# Designing a minibinder against a Samistivirus ParB-like nuclease domain protein

A tryptophan near the end of a helix was the landmark of this site on the target, a ParB-like nuclease domain protein from Samistivirus. It belonged to a mostly helical surface of aromatic rings and leucines, bordered by acidic side chains. All the structures and binding changes described here came from computation, and none was checked by measurement.

Target sequence: MAKVSVAKLIESAIFNDAEAKGHTTWQMLEEKFDDLFIGNPTFLESIQADGIQTPIMYQPDENKVYEGHHRILCAWLLNIEDIEYTTEWYVQFDEAEICLFE

Starting minibinder, 82 residues: NKEKKKRRERRALDFLKYVQKALKMVLAAGKSARRLLIIAGLVYNKVKILRKKYKDSPEVQKALDETEEAADDLVEEALKLQ

Backbone model:
């Protein structure tokens, strides 16, 4: 499985939602920090206990993260040096995939 | 209205409880002084905002004190690492 440095991602990667909003990576991370403890407060504990179970969506040739922002934040908070990634898109867009079937 | 105020205070207390727990986990994971200082700075800013918002809530103010102490522990550790 492919892995990428969490520090490298935070230092230099493009985060799709931050790019769309014209936000810095740090503005995006602060937002995700709030979301985490308001909306999913036990997620950090689950990552600490079980590790990161789902690879992030990251395209190395673009240096761009498309999914996994909260997992990257948790890895950084827990000093996890590397995070698993995939260049494949997740299956959570089934309706859109069906339309492409045509 | 008192019901809405109590709900907001309860949510603030829950948020601070989880942040405190997270800071202990961050401290235990240790290592990078820069990482610890950045996280502490983020938390101090949130404490400042919430102190103003909940100035009339002794219970929230106590939780903010505890949260600030947890952030202080990150700064102490960062100084030892440098």
């Amino acid at each position: 499985m492919a892995k990428v440095s969490v520090a490298k991602l935070i230092e230099s990667a493009i985060f799709n939602d931050a790019e769309a909003k014209g936000h810095t990576t740090w503005q995006m991370l602060e937002e995700k920090f709030d979301d985490l403890f308001i909306g999913n407060p036990t997620f950090l504990e689950s990552i600490q206990a079980d590790g990161i179970q789902t690879p992030i969506m990251y395209q190395p040739d673009e240096n761009k993260v498309y999914e996994g922002h909260h997992r990257i934040l948790c890895a950084w908070l827990l000093n996890i040096e590397d995070i698993e990634y995939t260049t494949e898109w997740y299956v959570q867009f089934d309706e859109a995939e069906i339309c492409l079937f045509e | 209205n008192k019901e809405k105020k109590k709900r907001r205070e309860r949510r603030a207390l829950d948020f601070l409880k989880y942040v405190q727990k997270a800071l202990k986990m961050v401290l235990a994971a240790g290592k990078s002084a820069r990482r610890l200082l950045i996280i502490a700075g983020l938390v101090y800013n949130k404490v400042k905002i919430l102190r103003k918002k909940y100035k009339d809530s002794p219970e929230v103010q106590k939780a903010l004190d505890e949260t600030e102490e947890a952030a202080d522990d990150l700064v102490e550790e960062a100084l030892k690492l440098q």

The binder began with two helices against the site. On helix 1, F15, Y18, V19 and A22 surrounded the target's F37, while K21, M25, V26 and A29 covered the area around the target's E45, L77 and L78. On helix 2, R35, I38 and I39 gathered at the landmark tryptophan, W76, and L42 and K46 reached the target's E30 and F33. Each mutant was made from the best design so far and compared with it.

## Helix 1 and the loop after it

The K21W mutant was predicted to be a much weaker binder than the starting design. The binder's K21 had lain against the target's E45 and formed a salt bridge with it. With tryptophan there, the complex could not be modelled reliably, so the new contacts were unknown. The edit removed a charge, but it also put a large, rigid ring beside an acidic side chain, and that bulk may have been the greater problem.

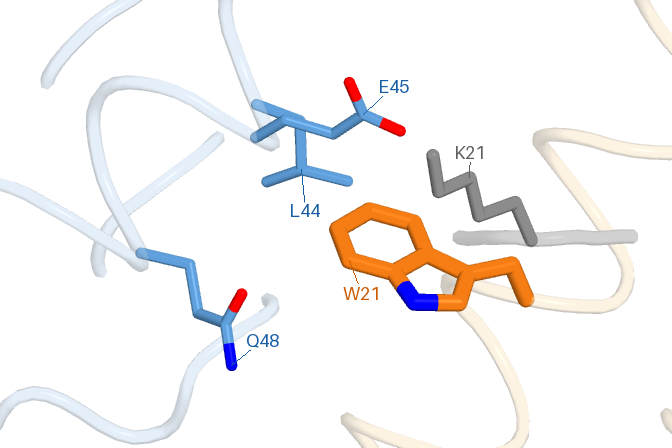
K21W is shown with the old side chain in gray, the new one in orange, and target residues L44, E45 and Q48 in blue. These views use one predicted model apiece and draw its polar contacts as dashes; only those that persist from model to model count as bonds in the text.

With M25S, the modelled complex seemed far more loosely bound. The binder's M25 had reached from helix 1 to the target's L44, E45, Q48 and L78, whereas the mutant had no dependable placement. Methionine is long and flexible enough to fill an irregular space between helices. A short, polar serine probably left that space empty.

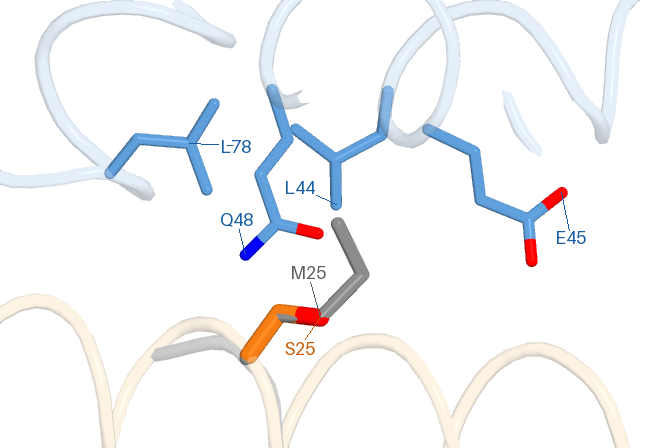
M25S is shown with the mutant laid onto the earlier design's pose, beside target residues L44, E45, Q48 and L78.

The K31V mutant showed better predicted binding and became the best design so far. In the loop between the binder's two contact helices, K31 had only grazed the target's N79, while valine settled against it. The binder's R35 lost its hydrogen bond to the backbone of the target's L77 but kept the one to W76. The closer fit of a compact side chain apparently outweighed that loss.

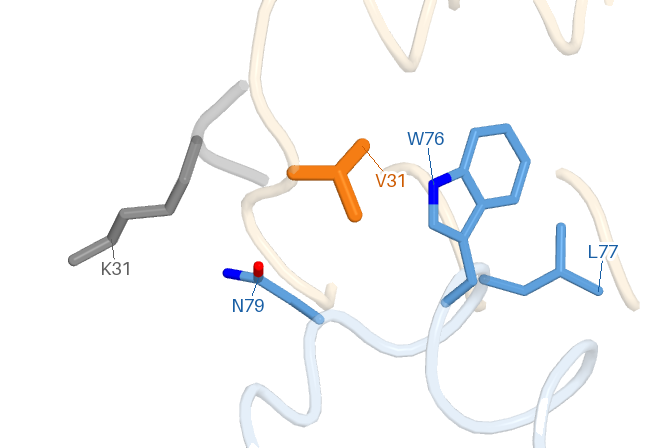
K31V is shown with target residues W76, L77 and N79.

Added to that design, F15I was expected to make binding much less tight. The binder's F15, on helix 1, had rested against the target's F37 and I38, and the isoleucine mutant gave no trustworthy complex. Both side chains are hydrophobic, so the likely difference was shape. Isoleucine branches close to the backbone and has neither the reach nor the flat face of a ring.

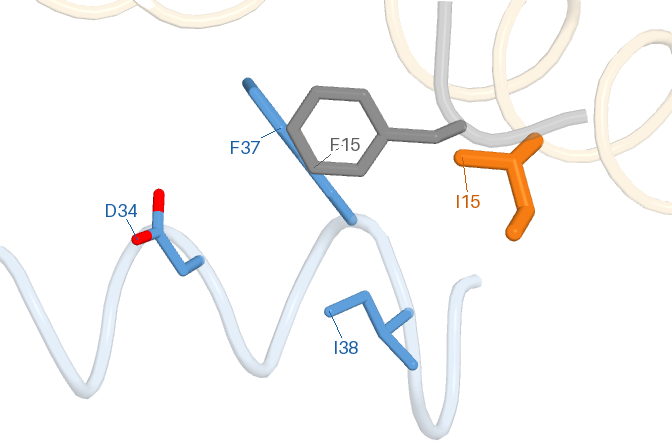
F15I is shown with target residues D34, F37 and I38.

Predicted binding deteriorated sharply after A29Q. At the end of helix 1, the binder's A29 had touched the target's L78 while its backbone hydrogen-bonded to the target's N79. The mutant's position on the target was uncertain. A backbone hydrogen bond requires the chains to approach closely, so there may have been room for a methyl group but too little for glutamine.

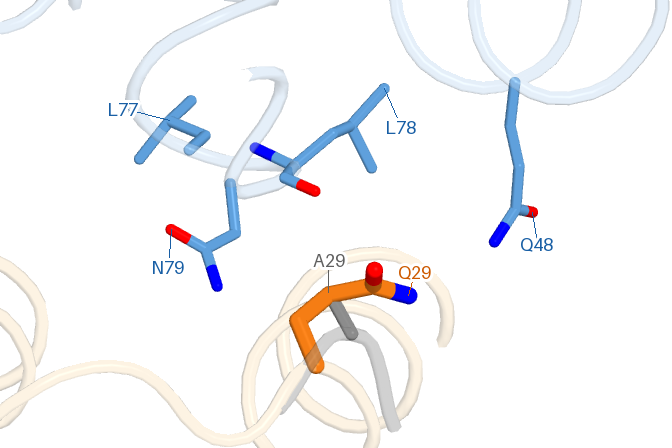
A29Q is shown with target residues Q48, L77, L78 and N79.

The F15D mutant was computed to be a far weaker binder than the best design so far. No credible arrangement emerged to replace the ring's contacts with the target's F37 and I38. Like isoleucine, aspartate lacks an aromatic face, which was the simplest explanation for both results. Its negative charge may also have been unwelcome near the target's D34.

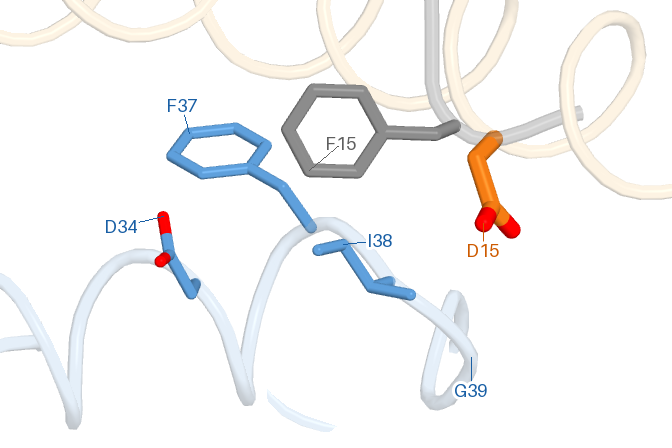
F15D is shown with target residues D34, F37, I38 and G39.

## Around the target's W76, E45 and P41

With I38F on binder helix 2, the predicted complex seemed much more loosely bound. In the best design so far, this isoleucine touched the target's W76. Phenylalanine reached both W26 and W76 of the target, but the binder's L42 lost contact with the target's F33. The larger ring may have propped the next turn of the helix away from the surface, although these contacts did not fully explain so large a drop.

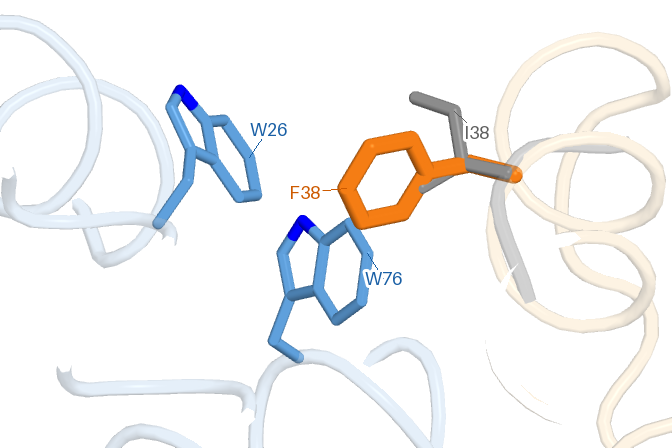
The binder's I38F edit is shown with target residues W26 and W76.

The K21Y mutant showed far poorer binding in the prediction. The lysine's salt bridge to the target's E45 was again removed, and the binder could not be placed with confidence. Tyrosine's hydroxyl can hydrogen-bond to a carboxylate, yet it fared much as tryptophan had. Together, the two mutants suggested that large aromatic rings suited this polar edge badly.

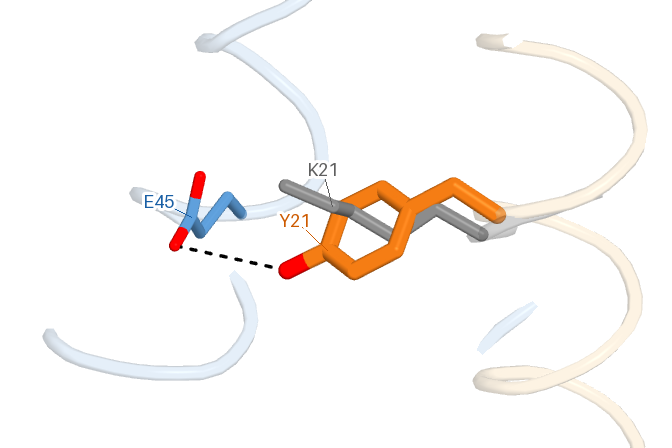
K21Y is shown with target residue E45.

Taken alone, R35T was predicted to leave the binder holding the target much less tightly. The binder's R35, early in helix 2, had both lain against the target's W76 and hydrogen-bonded to its backbone. The threonine model was too uncertain to read contacts from. Threonine can donate a hydrogen bond too, but it was probably too short to do either of arginine's jobs.

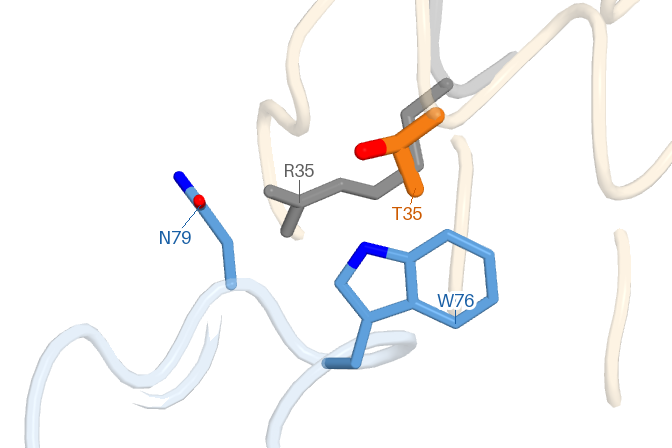
R35T is shown with target residues W76 and N79.

Computed binding fell steeply after Y18M. On helix 1, the binder's Y18 had spanned the target's F37 and the loop residue P41, and no reliable complex was found for its replacement. Aromatic rings often stack well against proline. A flexible methionine may have been a poor substitute for that flat surface.

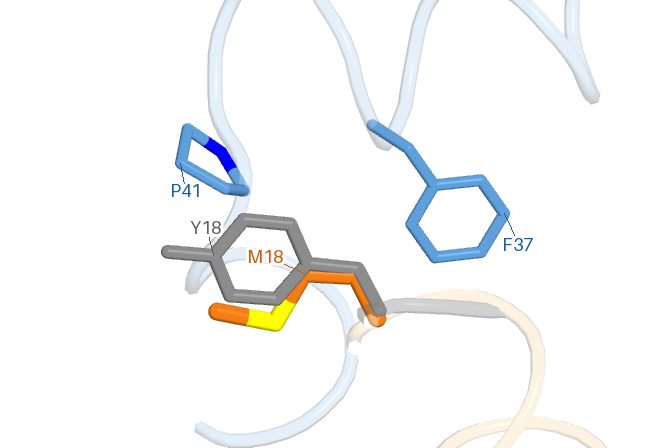
Y18M is shown with target residues F37 and P41.

The R35G mutant was a much weaker predicted binder than the best design so far. Glycine removed the entire side chain that had engaged the target's W76 and its backbone, and the binding arrangement was left unresolved. Glycine also tends to destabilize helices, but the similar result with threonine pointed to the loss of arginine's reach as a shared cause.

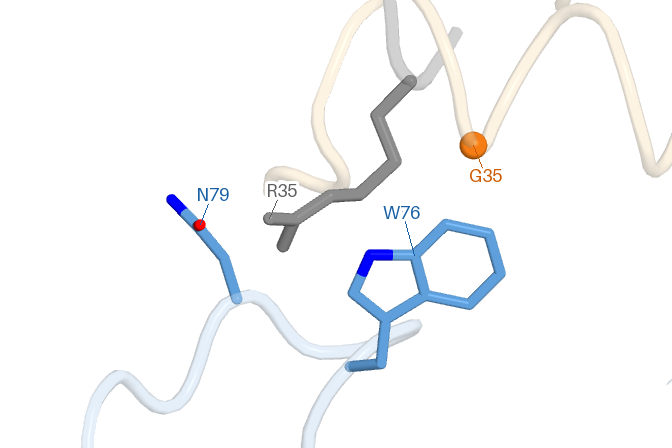
R35G is shown with target residues W76 and N79.

With D14N, the modelled complex seemed more tightly bound, and the edit was carried forward alongside K31V. The binder's D14, on helix 1, had made no lasting contact with the target. Asparagine brushed the target's P41, and the binder's nearby Y18 gained a contact with the target's T42. Removing a negative charge near an acidic surface may have let this stretch of helix sit closer.

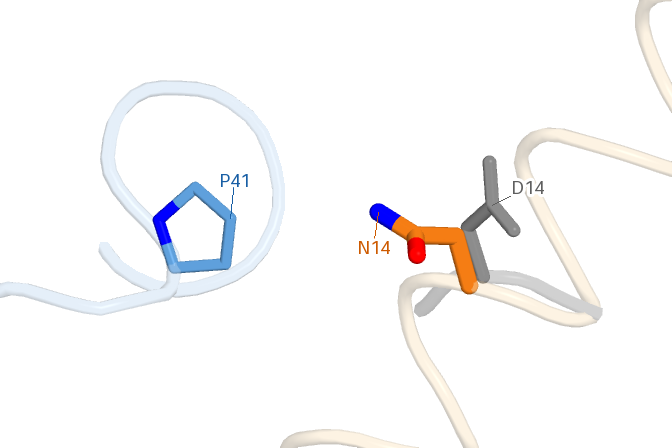
D14N is shown with target residue P41.

## The helix faces over the target's F33, F37 and E45

The L42W mutant showed far better predicted binding and became the best design so far. On helix 2, the binder's L42 had contacted the target's E30 and F33. Tryptophan kept those partners and extended to the target's L29, L73 and W76, apparently filling a hydrophobic hollow between target helices that leucine had only partly occupied.

The surrounding contacts shifted too. The binder's V43 met the target's F33 as the binder's V19 lost it, and the binder's F15 gained the target's D34. The contrast with I38F, one turn away, was instructive: both edits added an aromatic ring, but only this one reached a broad new patch while keeping position 42 against F33.

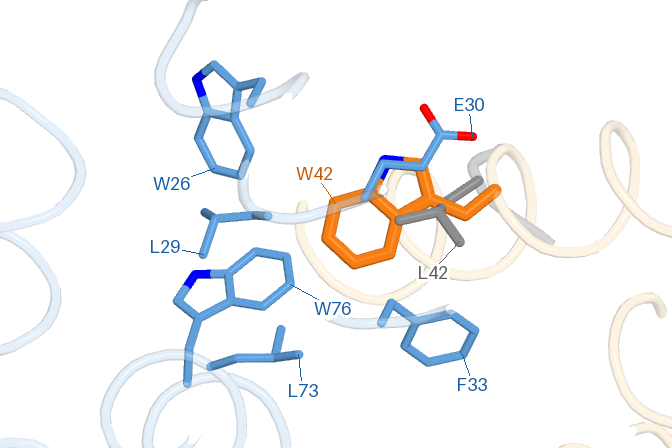
L42W is shown with target residues W26, L29, E30, F33, L73 and W76.

As a single edit to this design, K21N was expected to bind about as tightly as its parent. Asparagine made no persistent target contact, so the salt bridge to the target's E45 was lost at little apparent cost. That supported bulk as the trouble with tryptophan and tyrosine here. However, those mutants lacked W42, which may have made the interface more forgiving.

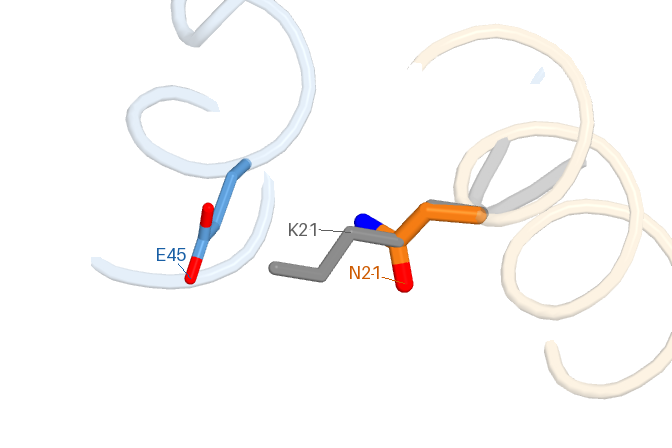
K21N is shown with target residue E45.

Predicted binding remained comparable after F15Y, and phenylalanine was retained. Tyrosine preserved the contacts with the target's F37 and I38 but gave up D34, while the binder's I39 picked up the target's F33. Set beside the earlier isoleucine and aspartate mutants, this suggested that the ring was the useful feature and that a hydroxyl added little.

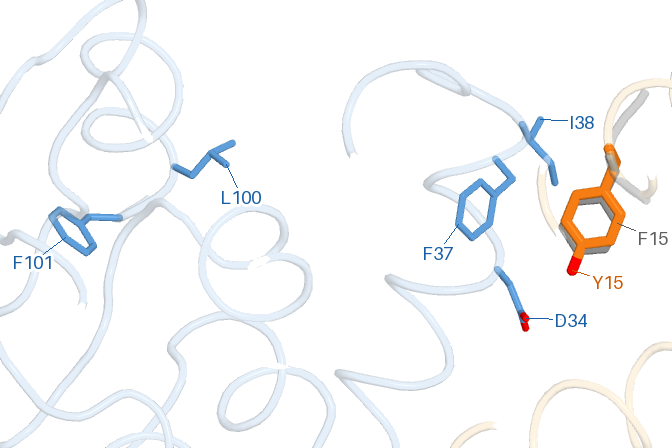
F15Y is shown with target residues D34, F37, I38, L100 and F101.

The Y18H mutant was essentially no different from the best design so far in computed binding, and was not kept. Tyrosine had touched the target's F37, P41 and T42, while the smaller histidine held on to P41 alone. A flat ring against that proline may have been sufficient, which would fit the poor result with methionine. Here too, the edits adopted in between could have cushioned the loss.

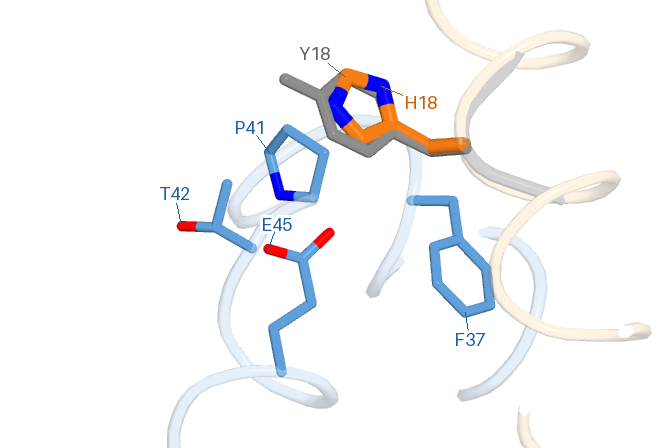
Y18H is shown with target residues F37, P41, T42 and E45.

## Helix 2 and the margins of the interface

With I49M, the predicted complex seemed about as tightly bound as before, so isoleucine stayed. Neither side chain made steady contact with the target from this position farther along helix 2. The binder's W42 gained a contact with the target's W26, but this brought no evident benefit.

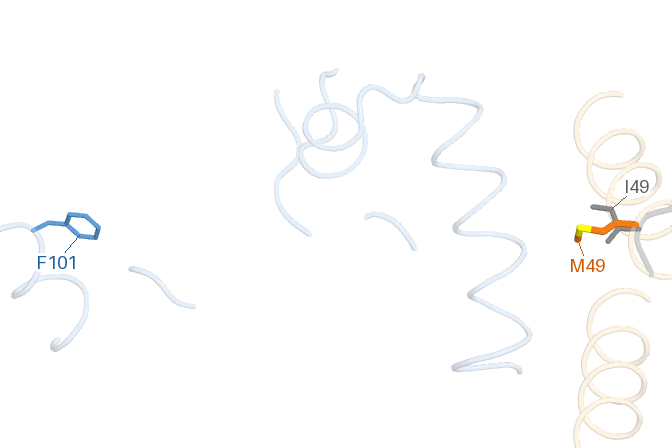
I49M is shown with target residue F101.

The I39V mutant showed practically unchanged binding in the model and was left behind. The binder's I39 had sat against the target's W76 and L77, whereas valine touched F33 and W76. Valine is one carbon smaller but similarly branched, and exchanging one hydrophobic neighbour for another seemed an even trade.

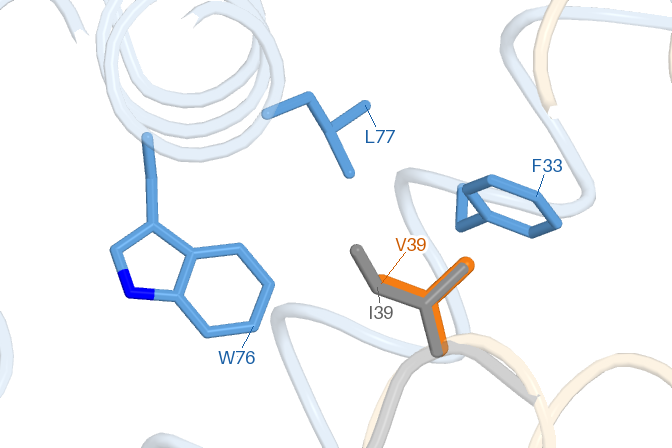
I39V is shown with target residues F33, W76 and L77.

On its own, K2L was predicted to leave binding about as tight as in the best design so far, and it was not adopted. Position 2 lay at the start of binder helix 1, far from the site. Neither lysine nor leucine engaged the target, so the added hydrophobic surface presumably had nothing to work with.

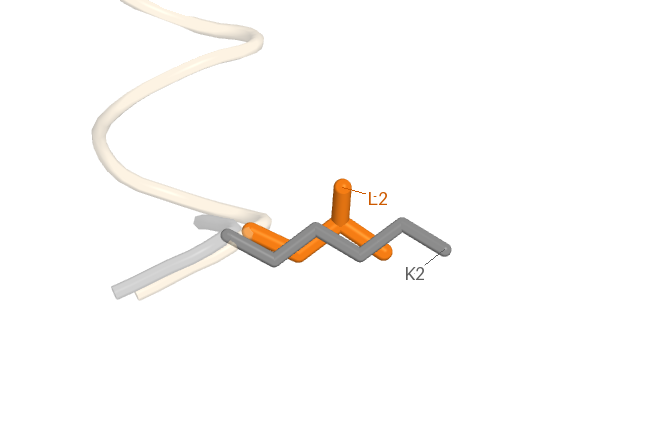
K2L is shown with no target residue close enough to be drawn.

## What this target wants from a binder

The best design overall carried D14N/K31V/L42W. It was predicted to bind far better than the starting design, and its interface was modelled with confidence.

Final sequence: NKEKKKRRERRALNFLKYVQKALKMVLAAGVSARRLLIIAGWVYNKVKILRKKYKDSPEVQKALDETEEAADDLVEEALKLQ

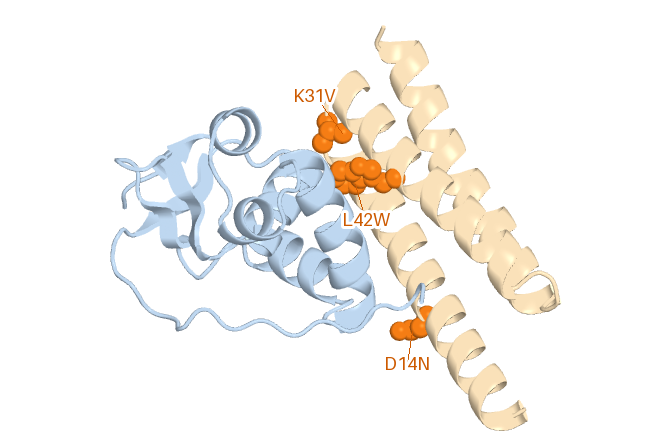
The whole final complex is shown with the target in pale blue, the binder in pale orange, and the side chains changed by D14N/K31V/L42W as orange spheres.

The predictions favored a hydrophobic centre with carefully matched shapes. The largest gain came from tryptophan at binder position 42, among the target's L29, F33, L73 and W76. Around the target's W76, they also favored arginine at binder position 35 and modest branched side chains nearby: isoleucine at 38, and isoleucine or valine at 39. Helix 1 did best with phenylalanine or tyrosine at 15, a ring at 18 facing the target's P41, a long methionine at 25 and a small alanine at 29.

At the binder's edges, the predictions preferred asparagine to aspartate at 14 and valine to lysine at 31. The salt bridge from binder position 21 appeared dispensable in the design carrying W42. The binder's K46 kept its salt bridges to the target's E30 and D34, but it was never edited, so its importance remained untested.

The edits to avoid, by these predictions, were shortening the binder's side chains at 25 or 35, removing the rings at 15 or 18, enlarging 29, and placing bulky aromatics at 21 or 38. Extra size appeared to pay only where the target had a hydrophobic space to receive it.